Biochemist: The target is a Sel1 repeat protein from Acidovorax sp. Leaf78: MMNLGFFYDEGLGTPASKHLAKIWYRKARHAGDFVASNNLAILFRERHAHRSSFHWFRKAALDGDGDAWVELAKCHLKGSGTSLSAARARECLRRAMRSRFITPAGREEAQALLRVQGVLQSLRYRRS

The starting nanobody, numbered sequentially, is: QVQLVESGGGLVQAGGSLRLSCAASGYTSGIALIGWYRQAPGKERELVAGIVRIIDTTYYADSVKGRFTISRDNAKNTVYLQMNSLKPEDTAVYYCAALLYKRPDKLYWGQGTQVTVSS

Predicted structure:
């Protein structure tokens, strides 16, 4: 969102570049509700304030940020700022996959984490 | 074209130790999961230990916790399984396996290395 001017300042003047800028401009308008929350979440994570980081990632995710859903899933898988929960991580990843506002990298990461969870889930079930 | 090459298997007495190595090559984008599976005669292949690279976290089957340690040497692209206090029930073919970011629906497998624990 705040970097829309950055795209124009980088001289993206081709028709494909202008189409991509319009897509990012639309995303920036919708993302206004969660950009501040993402920035706060990252700031708190850098300060090792993991509960606060989790809180602000959660606000960004609920406002529609698919990349924030992936970050919440990681928190649940590590017990960072929240209790360790494979089930909550899996739900966060499914929401990330359904989000209209997720980067290609975030989508790839969500897909990989879902597959990893499937592998780890089979380990747990095979013990019984 | 990922290649996983295992080494370190063999015959060992109960209570002994072995260290398995898996050298990984032929990948460029990244491994989401790399770890060790085993398959005992008449049983299904099961995950023994794994490293989830995305979250830098290790996982162990309950049957090996406290006895086995998985580790990685990033400079050598090698994953190790240190197996201590071995029991006859650890006898199996051990396979290195990897899940890639770009092919999350497919596990890549090594050829396997036999571990036999005699009592």
């Amino acid at each position: 969102m705040m970097n829309l001017g950055f795209f124009y300042d980088e001289g993206l003047g081709t028709p494909a570049s202008k189409h991509l800028a319009k897509i990012w401009y639309r995303k920036a308008r919708h993302a206004g509700d969660f950009v501040a929350s993402n920035n706060l979440a990252i700031l708190f994570r850098e300060r090792h304030a993991h509960r606060s980081s989790f809180h602000w990632f959660r606000k960004a995710a609920l406002d529609g940020d698919g990349d924030a859903w992936v970050e919440l899933a990681k928190c649940h898988l590590k017990g960072s700022g929240t209790s360790l929960s494979a089930a909550r991580a899996r739900e966060c990843l499914r929401r990330a996959m359904r989000s209209r506002f997720i980067t290609p990298a975030g989508r790839e990461e969500a897909q990989a984490l879902l597959r990893v969870q499937g592998v780890l889930q089979s380990l747990r079930y095979r013990r019984s | 074209q990922v290649q996983l090459v295992e080494s370190g298997g063999g015959l060992v007495q109960a209570g002994g130790s072995l260290r398995l190595s898996c050298a990984a090559s032929g990948y460029t984008s990244g491994i989401a999961l790399i770890g060790w599976y085993r398959q005992a005669p008449g049983k299904e292949r099961e995950l023994v230990a794994g490293i989830v690279r995305i979250i830098d976290t290790t996982y162990y089957a309950d049957s090996v916790k406290g006895r086995f340690t998985i580790s990685r040497d990033n400079a050598k692209n090698t994953v190790y399984l240190q197996m201590n206090s071995l029991k006859p029930e650890d006898t199996a073919v051990y396979y290195c396996a990897a899940l890639l970011y770009k092919r999350p629906d497919k596990l890549y497998w090594g050829q396997g290395t036999q571990v036999t624990v005699s009592s």

All structures and binding outcomes here are computed rather than measured.

What do the nanobody swaps I54L, T57K and K106G do?

Structural biologist: The modelled interface improves, making this mutant the working design. In CDR2, L54 keeps isoleucine's contacts with target E109 and L113. T57 only grazes target K78, whereas the longer lysine hydrogen-bonds to the backbone of target L77. CDR3 position 106 has no lasting contact either way. The new bond may help, but no swap is isolated.

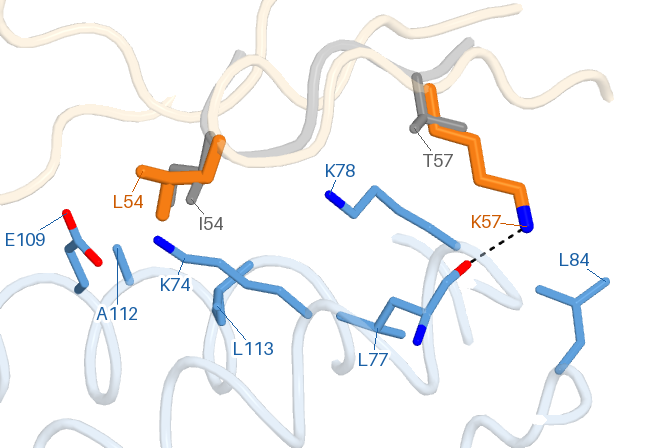
I54L and T57K near target L77, K78, E109 and L113, with old side chains gray, new ones orange and target residues blue. Throughout, dashed lines are the polar contacts of just the one model drawn; the text follows the consensus of the predictions, so the two can differ.

Biochemist: What about I55L with L99S?

Structural biologist: A large predicted loss. Binder I55 rests against target K74, L77 and K78, and CDR3's L99 against target R115 and V116. Serine would remove nonpolar surface, but the mutant cannot be placed reliably, so that is an inference.

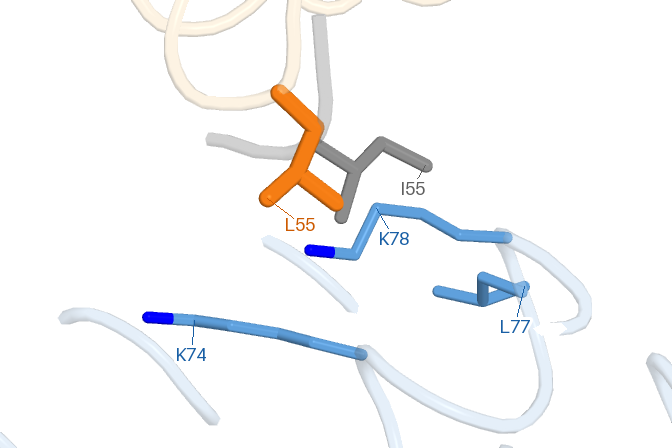
I55L overlaid on the earlier pose, beside target K74, L77 and K78.

Biochemist: And Y59W, L100I and R103G?

Structural biologist: They are predicted to destabilize the complex greatly. Beforehand, Y59 touches target L120, while L100 and R103 make backbone hydrogen bonds with target R115. Extra bulk or altered loop flexibility could interfere, though no dependable structure emerges.

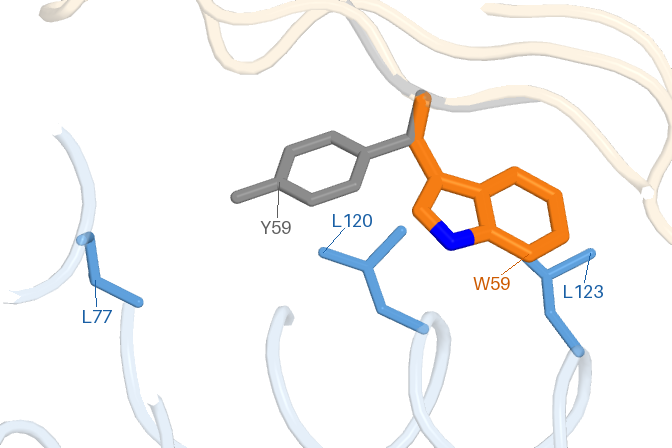
Y59W overlaid on the earlier pose, near target L77, L120 and L123.

Biochemist: How do I55L, K57S and Y59R fare in CDR2?

Structural biologist: The modelled interaction gets weaker. S57 loses the bond to target L77, but R59 takes it over while still touching target L120. L55 keeps isoleucine's partners and adds target L113. Binder R103 loses its bond with target R115, yet overall the contacts don't clearly explain the decline.

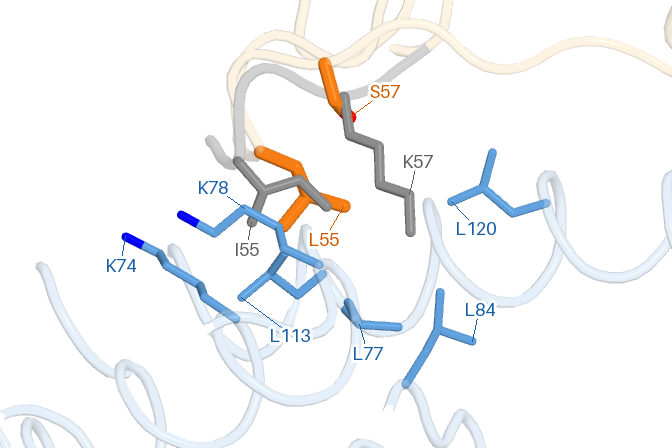
I55L and K57S near target K74, L77, K78 and L113.

Biochemist: What happens with L33I and I55S?

Structural biologist: The modelled interface deteriorates sharply, and the nanobody sits differently. CDR1 residue 33 leaves target V116 for W24 and V35, while S55 has no steady partner. Serine may be too small and polar to replace isoleucine there.

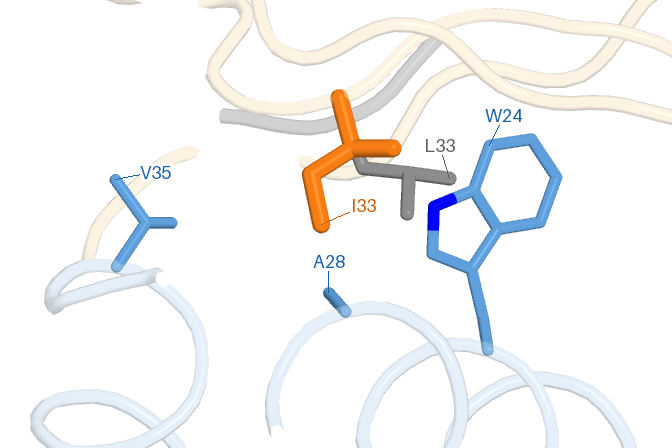
L33I near target W24, A28 and V35, with the old binder overlaid on the new pose.

Biochemist: And L33I paired with R103N?

Structural biologist: The predicted effect is strongly negative, with no trustworthy placement. In the working design, L33 meets target V116 and R103 bonds with target R115. Isoleucine branches closer to the backbone than leucine, which might spoil the fit.

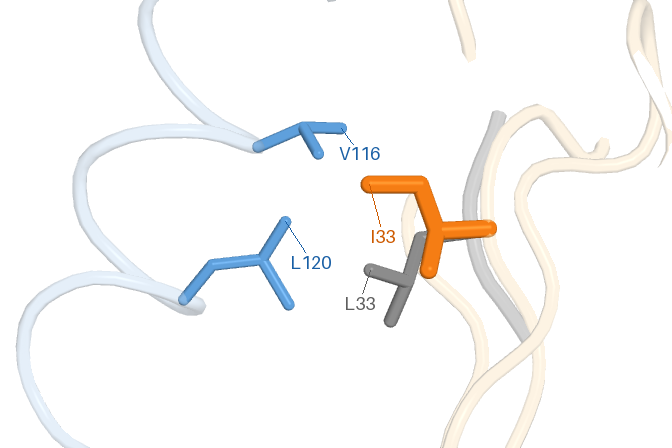
L33I overlaid on the earlier pose, beside target V116 and L120.

Biochemist: What of L33N and P104L?

Structural biologist: The modelled interaction gets much weaker, and its geometry is uncertain. Asparagine would put a polar amide against target V116. Binder P104 only brushes target R115, but its ring may shape CDR3.

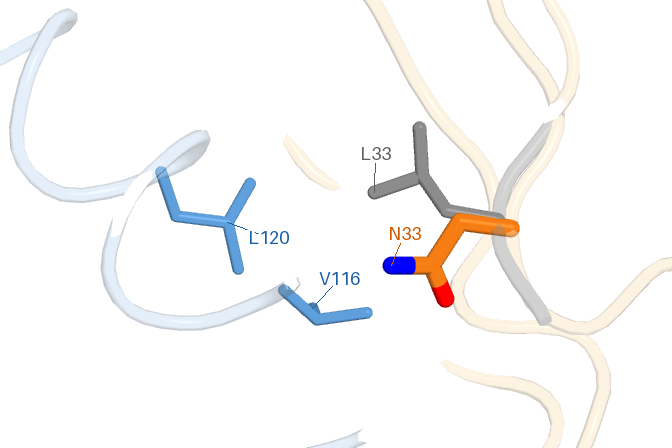
L33N overlaid on the earlier pose, beside target V116 and L120.

Biochemist: Suppose CDR3 takes L99W and P104Q?

Structural biologist: That brings a large predicted loss and no convincing arrangement. Tryptophan may be too bulky where L99 fits against target R115 and V116, although the proline swap could also contribute.

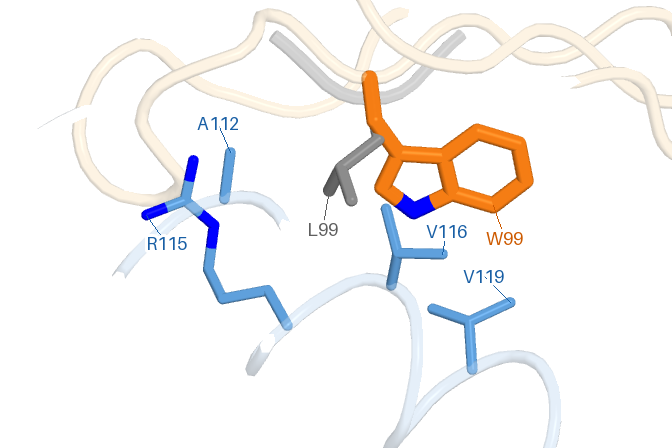
L99W overlaid on the earlier pose, among target A112, R115, V116 and V119.

Biochemist: How about Y59K with P104L?

Structural biologist: The pair is predicted to destabilize the complex severely, leaving new contacts unresolved. Lysine lacks the broad ring that Y59 lays on target L120, and leucine would loosen the loop near target R115. Either might be responsible.

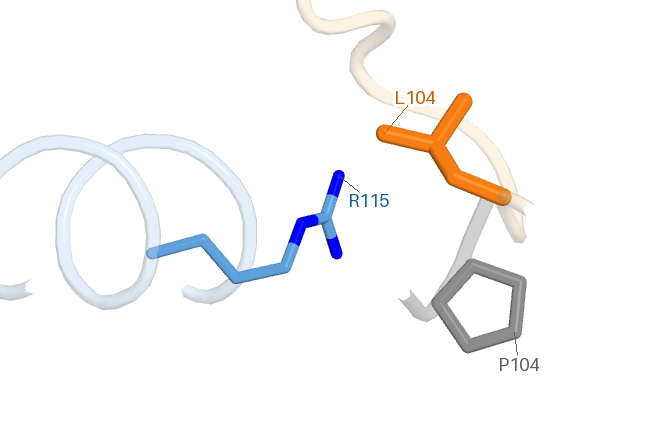
P104L overlaid on the earlier pose, near target R115.

Biochemist: What do L33I and Y101F give?

Structural biologist: A strongly negative predicted effect, without a reliable structure. Binder Y101 touches target A112 and makes a backbone bond with target R115, both of which phenylalanine could preserve. Suspicion falls on L33I beside target V116, though it never appears alone.

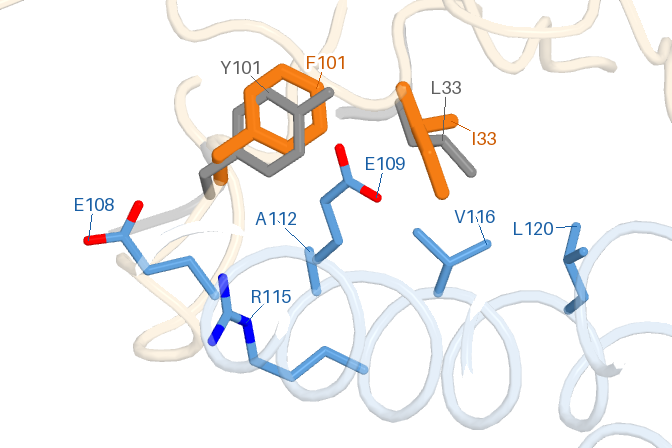
Y101F and L33I overlaid on the earlier pose, near target A112, R115 and V116.

Biochemist: And K57R, Y59I and L100G?

Structural biologist: The modelled interface deteriorates badly. The original residues engage target L77, L120 and R115, respectively, and their replacements cannot be located with confidence. Losing the aromatic ring or making CDR3 floppier are plausible causes.

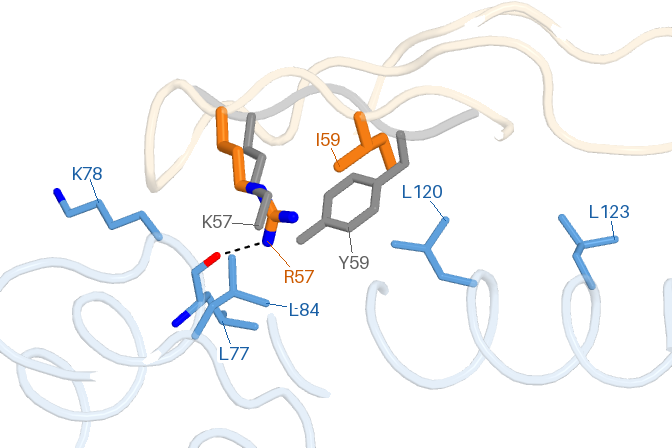
K57R and Y59I near target L77, K78, L120 and L123.

Biochemist: What comes of L33F with P104S?

Structural biologist: The predicted effect is about neutral, so the working design stays. F33 reaches target V119 as well as V116, and S104 gains a backbone bond with target R115. However, binder Y101 leaves target A112, and binder K102 loses its salt bridge to target E108. These changes may cancel out.

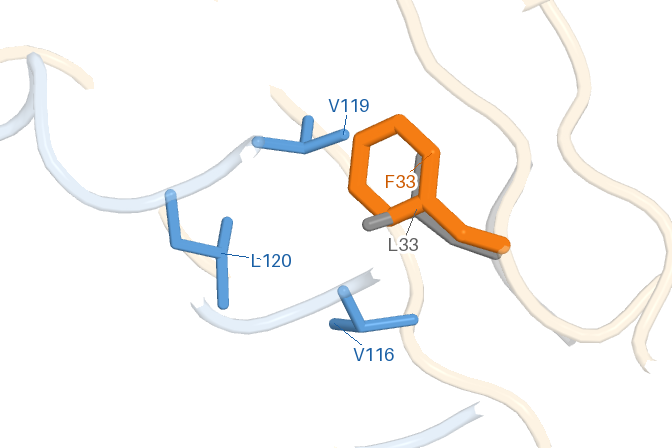
L33F beside target V116, V119 and L120.

Biochemist: What about T58S and R103N?

Structural biologist: A predicted gain, and this becomes the working design. CDR2 position 58 has no steady contact before or after, and N103 loses arginine's backbone bond with target R115. Binder L33 shifts from target V116 to V119, while framework L47 picks up target L120. The contacts offer no clear explanation, but R103N being tolerated here points toward L33I in their earlier pairing.

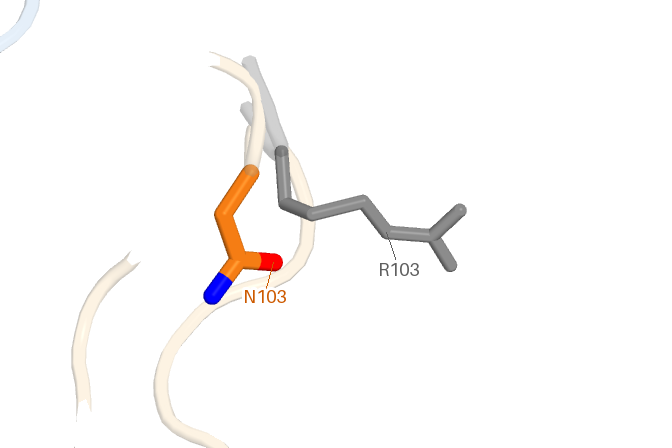
R103N, with no target residue close enough to be drawn.

Biochemist: How do V52W and I55V turn out?

Structural biologist: The modelled interaction gets far weaker, with no settled orientation. In CDR2, tryptophan may crowd target V116 where V52 fits, and valine would shorten I55's reach toward target K74, L77 and K78.

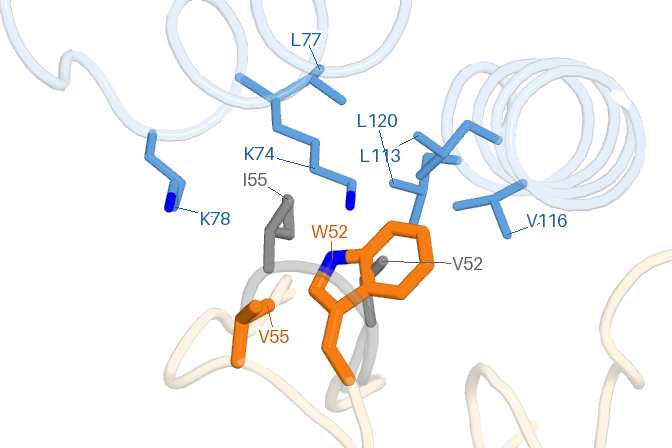
V52W and I55V overlaid on the earlier pose, near target K74, L77, K78 and V116.

Biochemist: And L54K with K102N?

Structural biologist: The predicted loss is large, and the new contacts are uncertain. L54 lies against target E109 and L113, so lysine might suit the glutamate but not the leucine. Neutral asparagine also cannot keep K102's salt bridge to target E108.

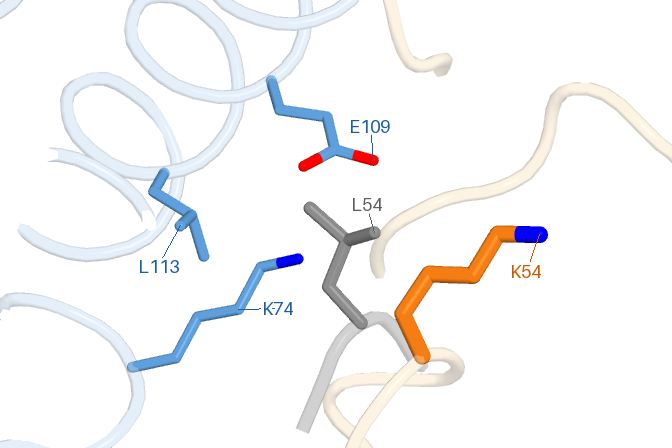
L54K overlaid on the earlier pose, near target K74, E109 and L113.

Biochemist: What happens with L33V and Y101K?

Structural biologist: They are predicted to destabilize the complex heavily, and no credible placement results. Valine may fall short of target V119, which L33 touches. Lysine would replace the ring lying against target E108 and A112, and the nearby negative charge apparently cannot rescue the pair.

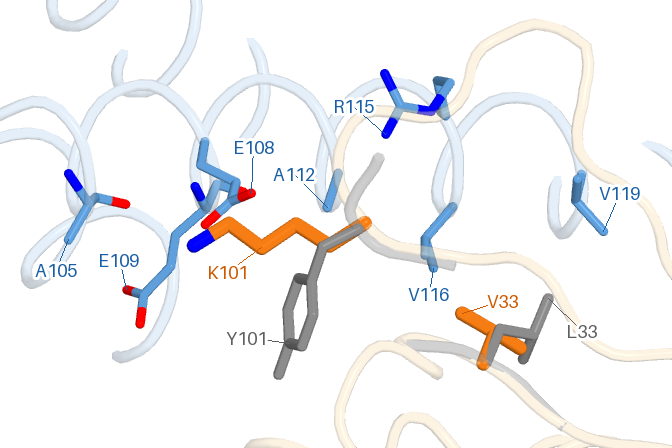
Y101K and L33V overlaid on the earlier pose, near target E108, A112, V116 and V119.

Biochemist: And L100D with Y101P?

Structural biologist: This mutant is predicted to stabilize the complex and becomes the working design. P101 gives up tyrosine's contact with target E108 but keeps target A112 and the backbone bond with R115. D100 loses leucine's bond with that arginine, while binder N103 gains one and binder L33 adds target V116 and L120. Proline may stiffen CDR3 favorably, though its effect cannot be separated from aspartate's.

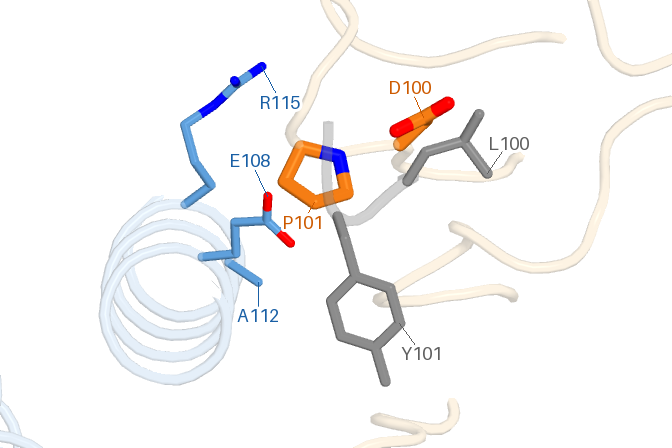
Y101P and L100D near target E108, A112 and R115.

Biochemist: Which design is best overall?

Structural biologist: The one carrying I54L, T57K, T58S, L100D, Y101P, R103N and K106G. It shows a large predicted gain over the start, with a confidently modelled interface: QVQLVESGGGLVQAGGSLRLSCAASGYTSGIALIGWYRQAPGKERELVAGIVRLIDKSYYADSVKGRFTISRDNAKNTVYLQMNSLKPEDTAVYYCAALDPKNPDGLYWGQGTQVTVSS

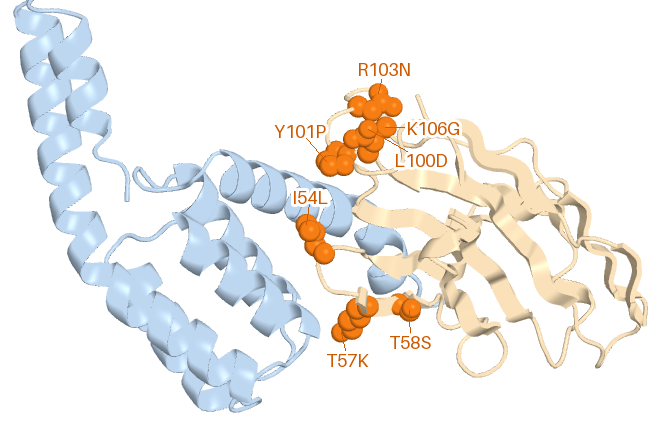
The final complex, with the target pale blue, the binder pale orange and side chains that differ from the start as orange spheres.

Biochemist: So what does this target want from a binder?

Structural biologist: The predictions favor nonpolar side chains fitted to its helical surface. Binder L33, V52 and L99 gather around target V116, L54 meets target L113, Y59 covers target L120, and L47 meets target L123. Binder I55 sits against target K74, L77 and K78.

Around that core, they favor polar links: binder K57 to the backbone of target L77, salt bridges from binder K102 and E46 to target E108 and R126, and a CDR3 shaped for backbone bonds with target R115. Positions 100, 101 and 103 can accept quite different side chains.

They argue against shrinking the core residues, making them polar, or putting tryptophan at 52, 59 or 99. At 33, leucine or phenylalanine looks preferable to isoleucine, valine or asparagine. Because every mutant combines swaps, each of these preferences remains an inference.